The target was papillomavirus protein E6: MAEVCPVRLDDFCNYYCVSLFDLSLPCIFCKFICDLQDLASFHLKRLSIVWRSGNPFICCRKCVRLSALYEAENYCVCVVKASALEGLLHKSLQSITIRCLCCYQLLDLCEKLDCCVRDENFSLVRGTWRGPCRTCISK

The starting design was a 78-residue minibinder: SRFKNLSKEEKKILKAIKEYFKELKKKGDEDIADLISADLKGKDFEYYLLIIAIVKAPGKKLSTEELFSAVDEFLENQ

Here is the predicted structure of the unmutated complex.
Amino acid sequence: MAEVCPVRLDDFCNYYCVSLFDLSLPCIFCKFICDLQDLASFHLKRLSIVWRSGNPFICCRKCVRLSALYEAENYCVCVVKASALEGLLHKSLQSITIRCLCCYQLLDLCEKLDCCVRDENFSLVRGTWRGPCRTCISK
Amino acid sequence: SRFKNLSKEEKKILKAIKEYFKELKKKGDEDIADLISADLKGKDFEYYLLIIAIVKAPGKKLSTEELFSAVDEFLENQ
């Protein structure tokens, strides 16, 4: 029991035999207990539980956005044209994991292709490629 | 920037975020407990490390074409 630290929220619930509806986990940044909408958003974005000193933390929607923006502004390694990414990585665009610069939402293929059509860029930030998701592209 | 006109609460949150990323940087890439655990494993992780090595080498900014050339050259010599 003590040797396993589940990183997926559904795995955490299964391991500890708890319902998502009864789960009370604090945000790593603001320390407030995350509500059900925060838990759902965290899970749907496939974010990972952050373990510190044996304690599990997640991230509320507000802090997800603030941390994504901070990371993008401060840890960008390079920027490439969206249309060039497949050639750079020798992978199809569908198979390249890309997250939103602003909210960590995983981009689907349509969002990735739209970036190419719009002549947008993808940014490499720490270890993942970033671009605008549908919600953020209207800027 | 996006970080102007912050409330007192938001400034406190941003300080925590800054310390979080400083901690991740200290630990290095091989042991990151991270909200967005990079799914760069195997060859994807090797490409990421290669790109970082190329981009950070003597602080020179590369064009997209130069980056492609350097990556292809490196892979051909493996």

The site had three parts. The binder's first helix lay across E6 Phe29, Leu66 and Tyr70. The following loop set Leu35 among E6 Phe29, Phe42, Val50 and Cys59, and the other two helices covered E6 Val77, Leu88 and Leu124. Every structure and binding outcome here came from computation, with nothing measured. Below, target residues carry the label E6, and all others belong to the binder. Each variant was built on the running best, initially the starting design.

The prediction for p.Tyr20Ile + p.Ile32Gln was that binding went down. Ile20 kept the tyrosine's contact with E6 Phe29 and added E6 Ile28, while position 32 still had no steady partner. Elsewhere, Leu35 lost E6 Phe29 and the Ala33 backbone lost its hydrogen bond to E6 Arg52, suggesting a less well seated loop. Neither mutation was kept.

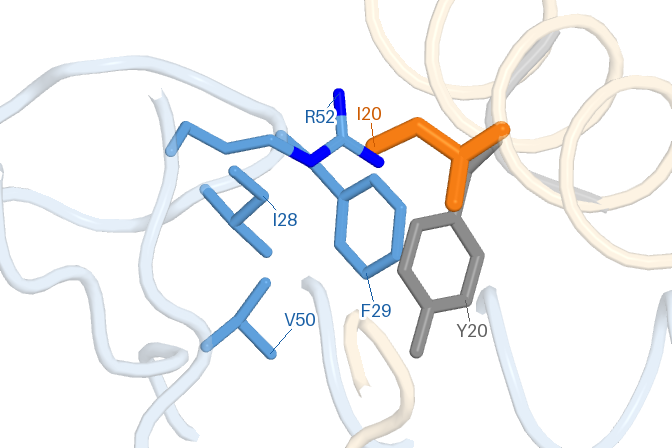
The p.Tyr20Ile site, with the old side chain gray, the new one orange, and E6 Ile28, Phe29, Val50 and Arg52 blue. Here and below, any dashes link polar atoms that lie close in one sampled model; the description keeps to bonds found in a majority of the models.

Introducing p.Ile13Met + p.Ile51Met + p.Asp72Thr was expected to lower affinity for the target. Met13 added E6 Lys62 to its neighbors, but Met51 let go of E6 Leu124, Thr72 no longer grazed E6 His90, and Phe68 left E6 Ala84. The lost hydrophobic packing may have outweighed the gain, and the starting design stayed.

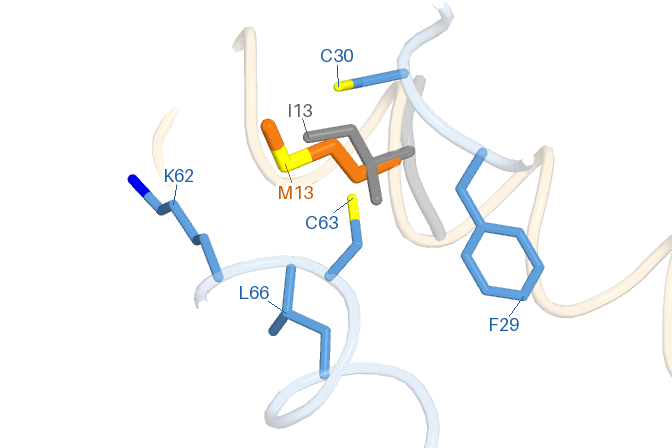
The p.Ile13Met site, with E6 Cys30, Lys62, Cys63 and Leu66.

With p.Phe3Leu + p.Ile32Gln, predicted binding improved. Leu3 lay against E6 Leu69, Tyr70 and Glu73 as phenylalanine had, so that patch apparently needed no aromatic ring. Gln32 brushed E6 Arg52, whose hydrogen bond to Ala33 again disappeared. These contacts did not explain the gain, but the variant became the running best.

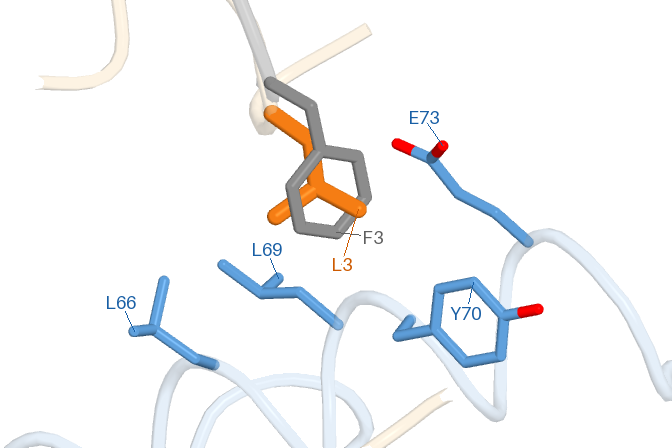
The p.Phe3Leu site, with E6 Leu69, Tyr70 and Glu73.

For p.Ile13Ala + p.Tyr47Ile, modelled binding came out flat. Ala13 only skimmed E6 Cys30, Cys63 and Leu66, where isoleucine had nestled, and Ile47 lost E6 His90 and scarcely reached E6 Leu89. A new hydrogen bond from Asp72 to E6 His90 may have compensated. The running best was unchanged.

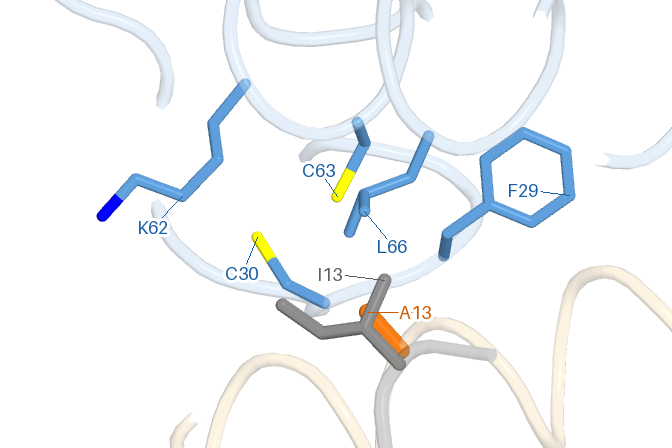
The p.Ile13Ala site, with E6 Phe29, Cys30, Cys63 and Leu66.

Putting p.Glu23Tyr + p.Asp44Trp + p.Val55Ile in the binder was expected to lower affinity sharply. The variant could not be placed reliably, leaving only the old contacts as clues. Glu23 and Asp44 had formed salt bridges with E6 Arg52 and Lys91, respectively, which uncharged aromatics could not reproduce. Val55 had lightly touched E6 Val77 and Cys78. All three mutations were dropped.

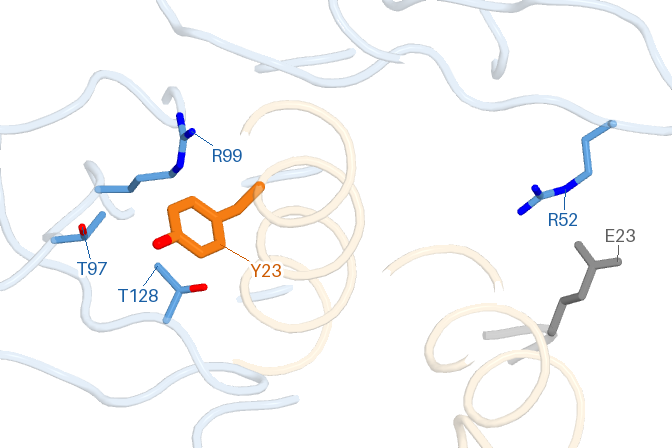
The p.Glu23Tyr mutation laid onto the earlier pose, near E6 Arg52 and Arg99.

With p.Glu10Trp + p.Phe21Val + p.Tyr47Glu, predicted binding weakened greatly. No dependable complex emerged, and the variant was set aside. Phe21 had spanned E6 Tyr70, Glu71, Tyr75 and Arg126, probably beyond a valine's reach. Added bulk beside E6 Lys62 and Leu66 at position 10, or a charge beside E6 Leu89 at position 47, could also have hurt.

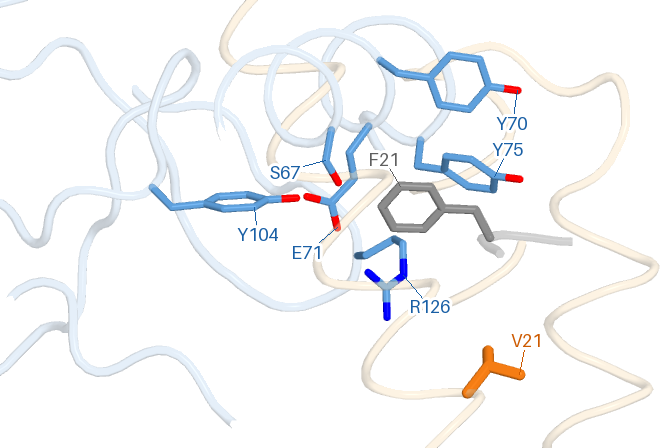
The p.Phe21Val mutation laid onto the earlier pose, near E6 Tyr70, Glu71, Tyr75 and Arg126.

The computed call for p.Arg2Val + p.Leu35Gln + p.Asp44Thr was that binding fell steeply. The pose was uncertain, but polar glutamine plausibly suited the greasy pocket of E6 Phe29, Val50 and Cys59 poorly. Thr44 also lacked the charge to pair with E6 Lys91, and Val2 shortened a side chain that had rested on E6 Leu69. Nothing was carried forward.

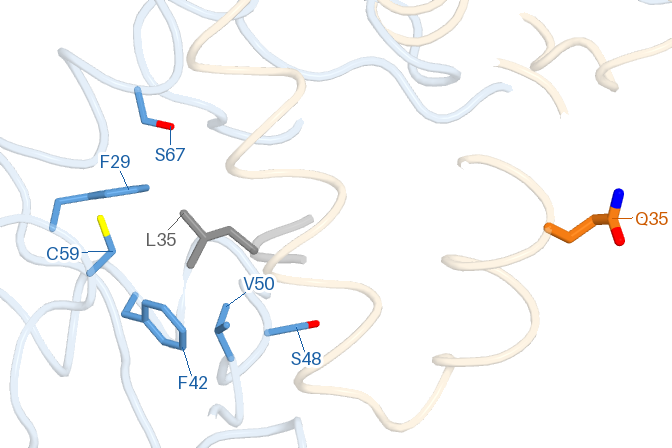
The p.Leu35Gln mutation laid onto the earlier pose, near E6 Phe29, Phe42, Val50 and Cys59.

The pair p.Tyr48Glu + p.Leu75Ile was expected to reduce affinity severely. Tyr48 had covered E6 Leu124, Arg126 and Gly127, whereas Leu75 had no lasting contact. Losing the ring was therefore the likelier cause, although the variant gave no trustworthy structure to inspect. It was discarded.

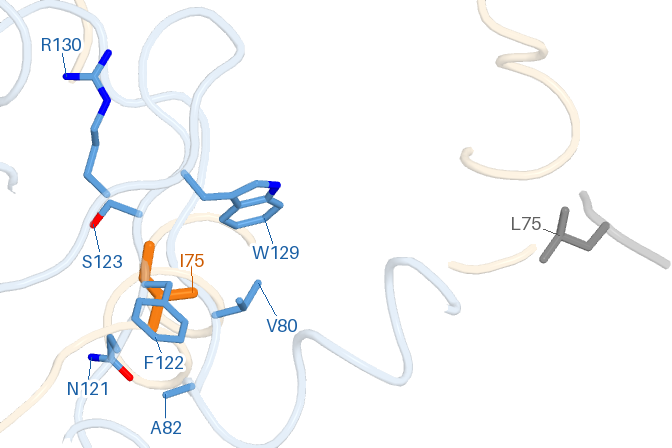
The p.Leu75Ile mutation laid onto the earlier pose, with E6 Val80, Phe122 and Trp129.

With p.Phe21Tyr + p.Ser37Val, modelled binding became far weaker. The binder's placement was unresolved. The added hydroxyl may have crowded the space among E6 Tyr70, Glu71, Tyr75 and Arg126, though the loop had also lost a serine that grazed E6 Ser48. The running best stood.

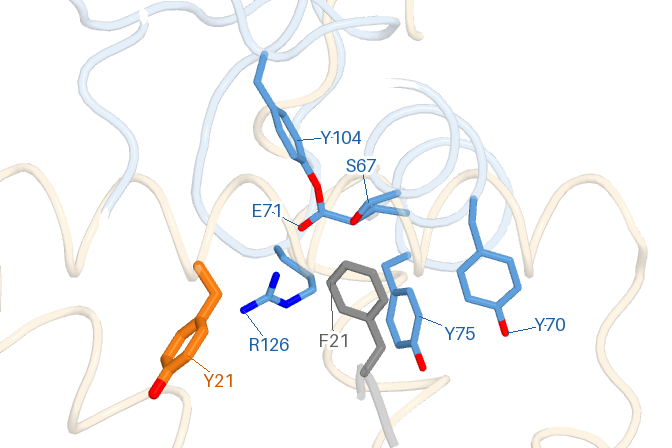
The p.Phe21Tyr mutation laid onto the earlier pose, near E6 Tyr70, Glu71 and Tyr75.

For p.Phe21Tyr + p.Leu67Gly, predicted binding was far down. Again there was no reliable pose, which strengthened the suspicion against Tyr21 without isolating it. Glycine removed a light contact with E6 Val80 and Leu88, and its flexibility could have loosened the third helix. This pair was also dropped.

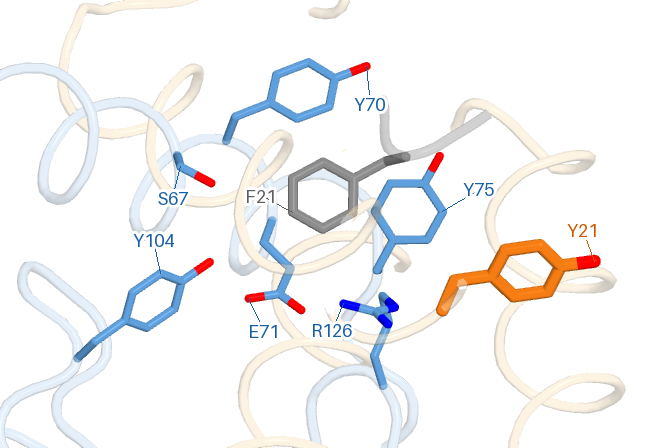
The p.Phe21Tyr mutation laid onto the earlier pose, near E6 Ser67, Tyr104 and Arg126.

Introducing p.Arg2Tyr + p.Ser37His + p.Ile52Trp was expected to lower affinity greatly. The new residues still met E6 Leu69, Ser48 and Val77, respectively, with His37 only grazing. Position 2 lost a hydrogen bond to the E6 Lys139 backbone but also shed a like charge near E6 Arg65. The contacts left so large a drop unexplained, and the variant was not kept.

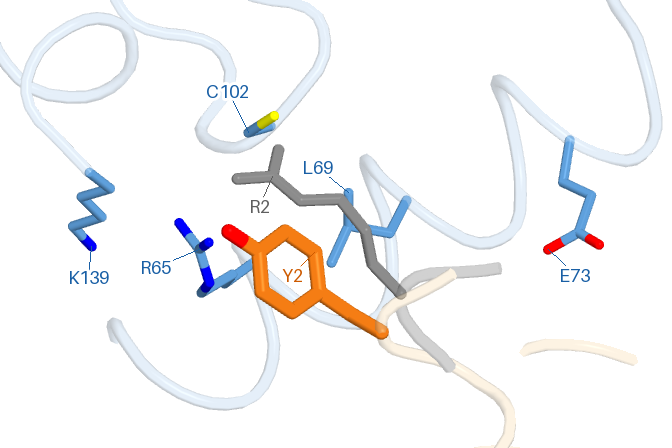
The p.Arg2Tyr site, with E6 Arg65, Leu69 and Lys139.

With p.Ala16Asn + p.Ile36Leu + p.Phe68Val, predicted binding improved. Asn16 stayed against E6 Phe29 and hydrogen-bonded to its backbone, which alanine's methyl group could not do. Leu36 retained E6 Arg99 and Tyr104, while the smaller Val68 held E6 Leu88 but lost E6 Ala84. Elsewhere, Leu35 gained E6 Phe42, and Tyr47 and Thr64 bonded to the backbone of E6 Leu88 and Lys81, respectively. The added hydrogen bonds plausibly helped, and all three mutations entered the running best.

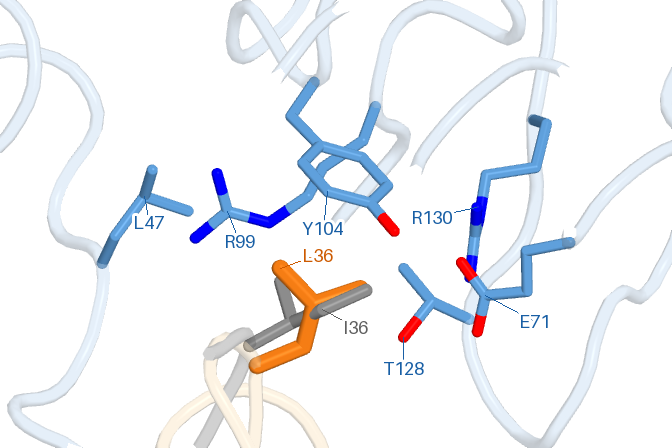
The p.Ile36Leu site, with E6 Arg99 and Tyr104.

The prediction for p.Leu35Gly + p.Ser37Val + p.Ile52Lys was that binding went up. Gly35 vacated the hydrophobic pocket, but Leu36 moved in against E6 Phe29 and Phe42. Val37, replacing a serine that had hydrogen-bonded to E6 Ser48, took Leu36's former place on E6 Arg99 and Tyr104. The loop had in effect slipped by one residue, perhaps eased by glycine's flexibility, and Asp34 lost its salt bridge to E6 Arg126. Lys52 still leaned on E6 Val77, presumably through its aliphatic stem. This variant became the running best.

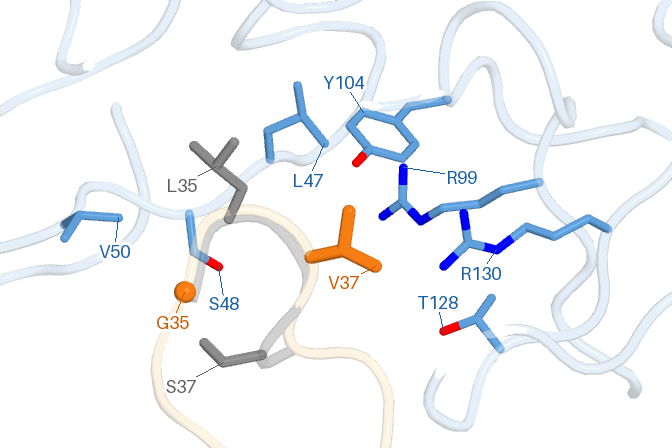
The p.Leu35Gly + p.Ser37Val sites, with E6 Ser48, Val50, Arg99 and Tyr104.

The charge reversals p.Lys25Glu + p.Lys26Glu + p.Asp34Lys were expected to leave affinity intact. Glu25 turned a glancing contact with E6 Tyr75 into a hydrogen bond, position 26 stayed unengaged, and Lys34 only brushed E6 Arg126, as aspartate had. Arg2 came near the like-charged E6 Arg65. The mutated positions seemed peripheral, and the running best remained.

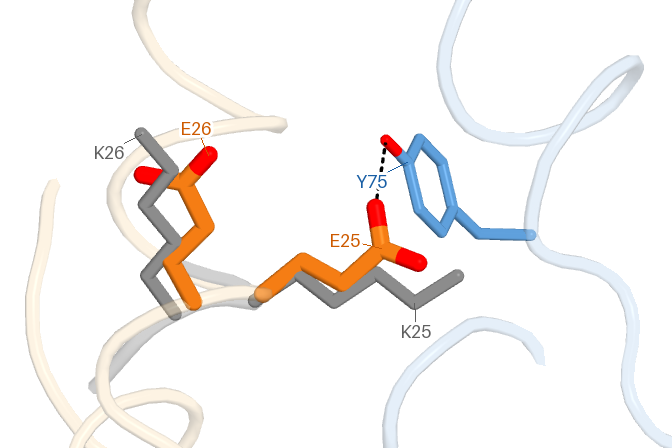
The p.Lys25Glu + p.Lys26Glu sites, with E6 Tyr75.

With p.Arg2Lys + p.Lys25Glu + p.Glu46Ile, computed binding held steady. Lys2 kept E6 Leu69 and added a backbone hydrogen bond to E6 Glu73, Glu25 again bonded to E6 Tyr75, and position 46 remained without a partner. Polar bonds at an interface's edge compete with water, which may be why they added little. None of these mutations was retained.

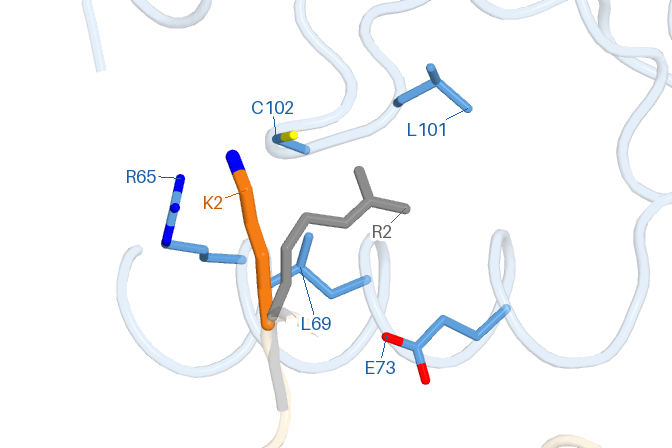
The p.Arg2Lys site, with E6 Leu69 and Glu73.

For p.Arg2His + p.Leu40Tyr + p.Tyr48His, modelled binding was down. His2 and Tyr40 kept their old neighbors and gained hydrogen bonds to E6 Glu73 and Thr97, respectively. His48 held E6 Leu124 and bonded to E6 Gly127 and Trp129, but no longer covered E6 Arg126. The new bonds may not have repaid the loss of tyrosine's broader ring, and the variant was dropped.

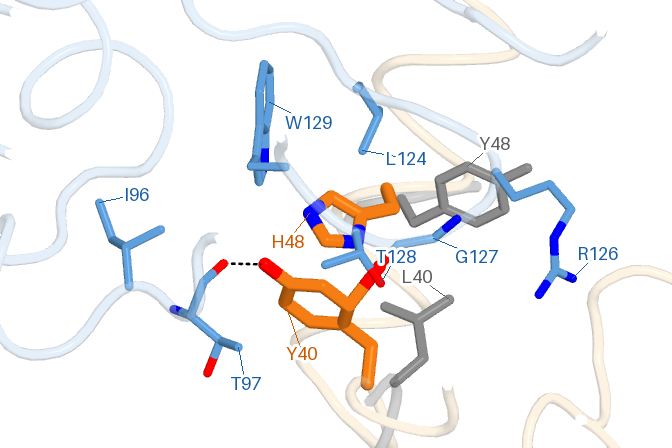
The p.Leu40Tyr + p.Tyr48His sites, with E6 Thr97, Leu124, Arg126, Gly127 and Trp129.

Putting p.Glu10Asp + p.Leu24Glu + p.Tyr47Trp in the binder was expected to lower affinity. Asp10 formed a salt bridge with E6 Lys62, but Glu24 merely took over E6 Arg52 from Glu23. Trp47 lay on E6 Leu89 and His90 without tyrosine's hydrogen bond to the E6 Leu88 backbone. Tyr20 also lost E6 Ile28, and Leu36 lost E6 Phe29. Any of these losses could have mattered, and the running best stayed.

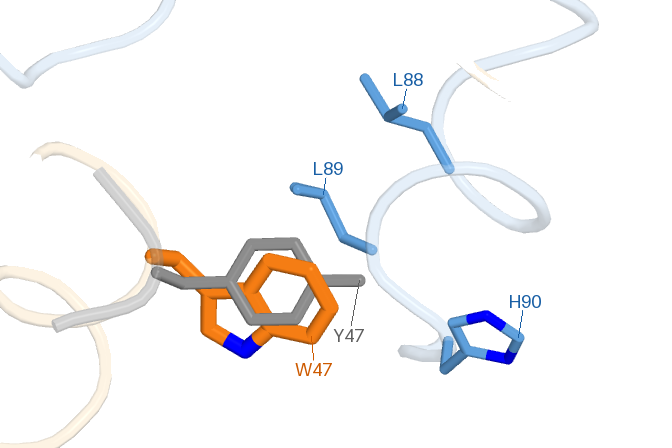
The p.Tyr47Trp site, with E6 Leu88, Leu89 and His90.

With p.Arg2Lys + p.Asp31Ala, predicted binding stayed about level. Lys2 rested on E6 Leu69 as arginine had, and position 31 made no steady contact either way. The salt bridge from Glu23 to E6 Arg52 vanished, suggesting it was dispensable here. The pair was not adopted.

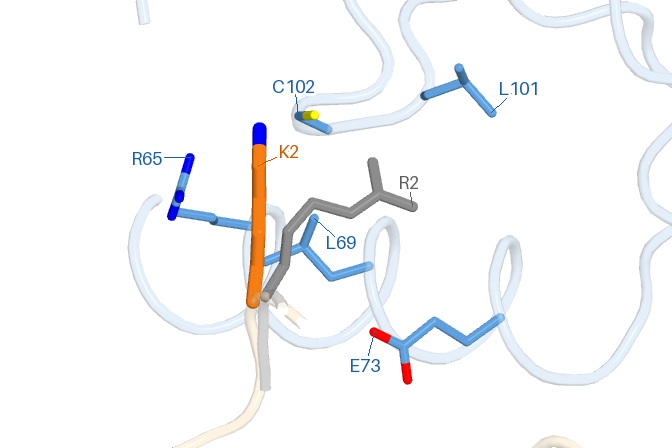
The p.Arg2Lys site, with E6 Arg65, Leu69 and Glu73.

The best design overall carried p.Phe3Leu + p.Ala16Asn + p.Ile32Gln + p.Leu35Gly + p.Ile36Leu + p.Ser37Val + p.Ile52Lys + p.Phe68Val. It was predicted to bind far better than the start, with a confidently modelled interface.

Its sequence was: SRLKNLSKEEKKILKNIKEYFKELKKKGDEDQADGLVADLKGKDFEYYLLIKAIVKAPGKKLSTEELVSAVDEFLENQ

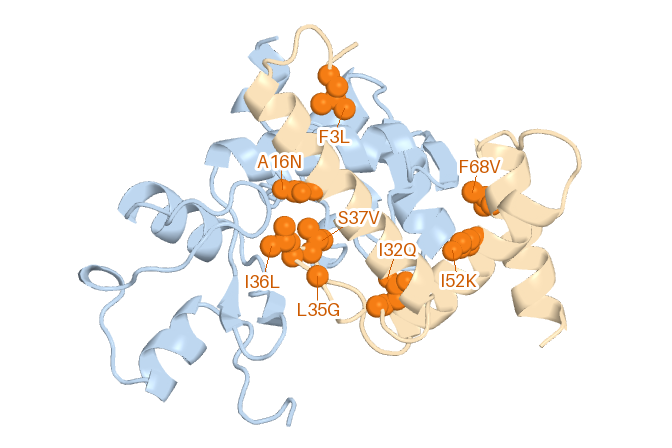
The whole final complex, with E6 pale blue, the binder pale orange, and side chains that differ from the start as orange spheres.

The predictions favored hydrophobic coverage of all three parts of the site, although the mutations came in groups and individual roles remained inferences. Along the first helix and the loop before it, that meant aliphatic Leu3 and Ile17 against E6 Tyr70, phenylalanine at 21, and a small amide at 16 to reach the E6 Phe29 backbone. In the central loop, it meant a leucine in the pocket of E6 Phe29, Phe42, Val50 and Cys59, supplied from either 35 or 36, followed by a branched hydrophobic residue on E6 Arg99 and Tyr104. Farther along, the favored design kept tyrosines at 47 and 48, isoleucine at 51, aliphatic residues at 67, 68 and 71 around E6 Leu88, and an acid at 44 facing E6 Lys91.

The predictions disfavored variants that replaced Phe21 or Tyr48, removed the charge at 44, swapped the pocket leucine for glutamine, or put tryptophan at 10, 44, 47 or 52. Extra polar contacts at the rim brought little predicted benefit, especially when packing was lost alongside them.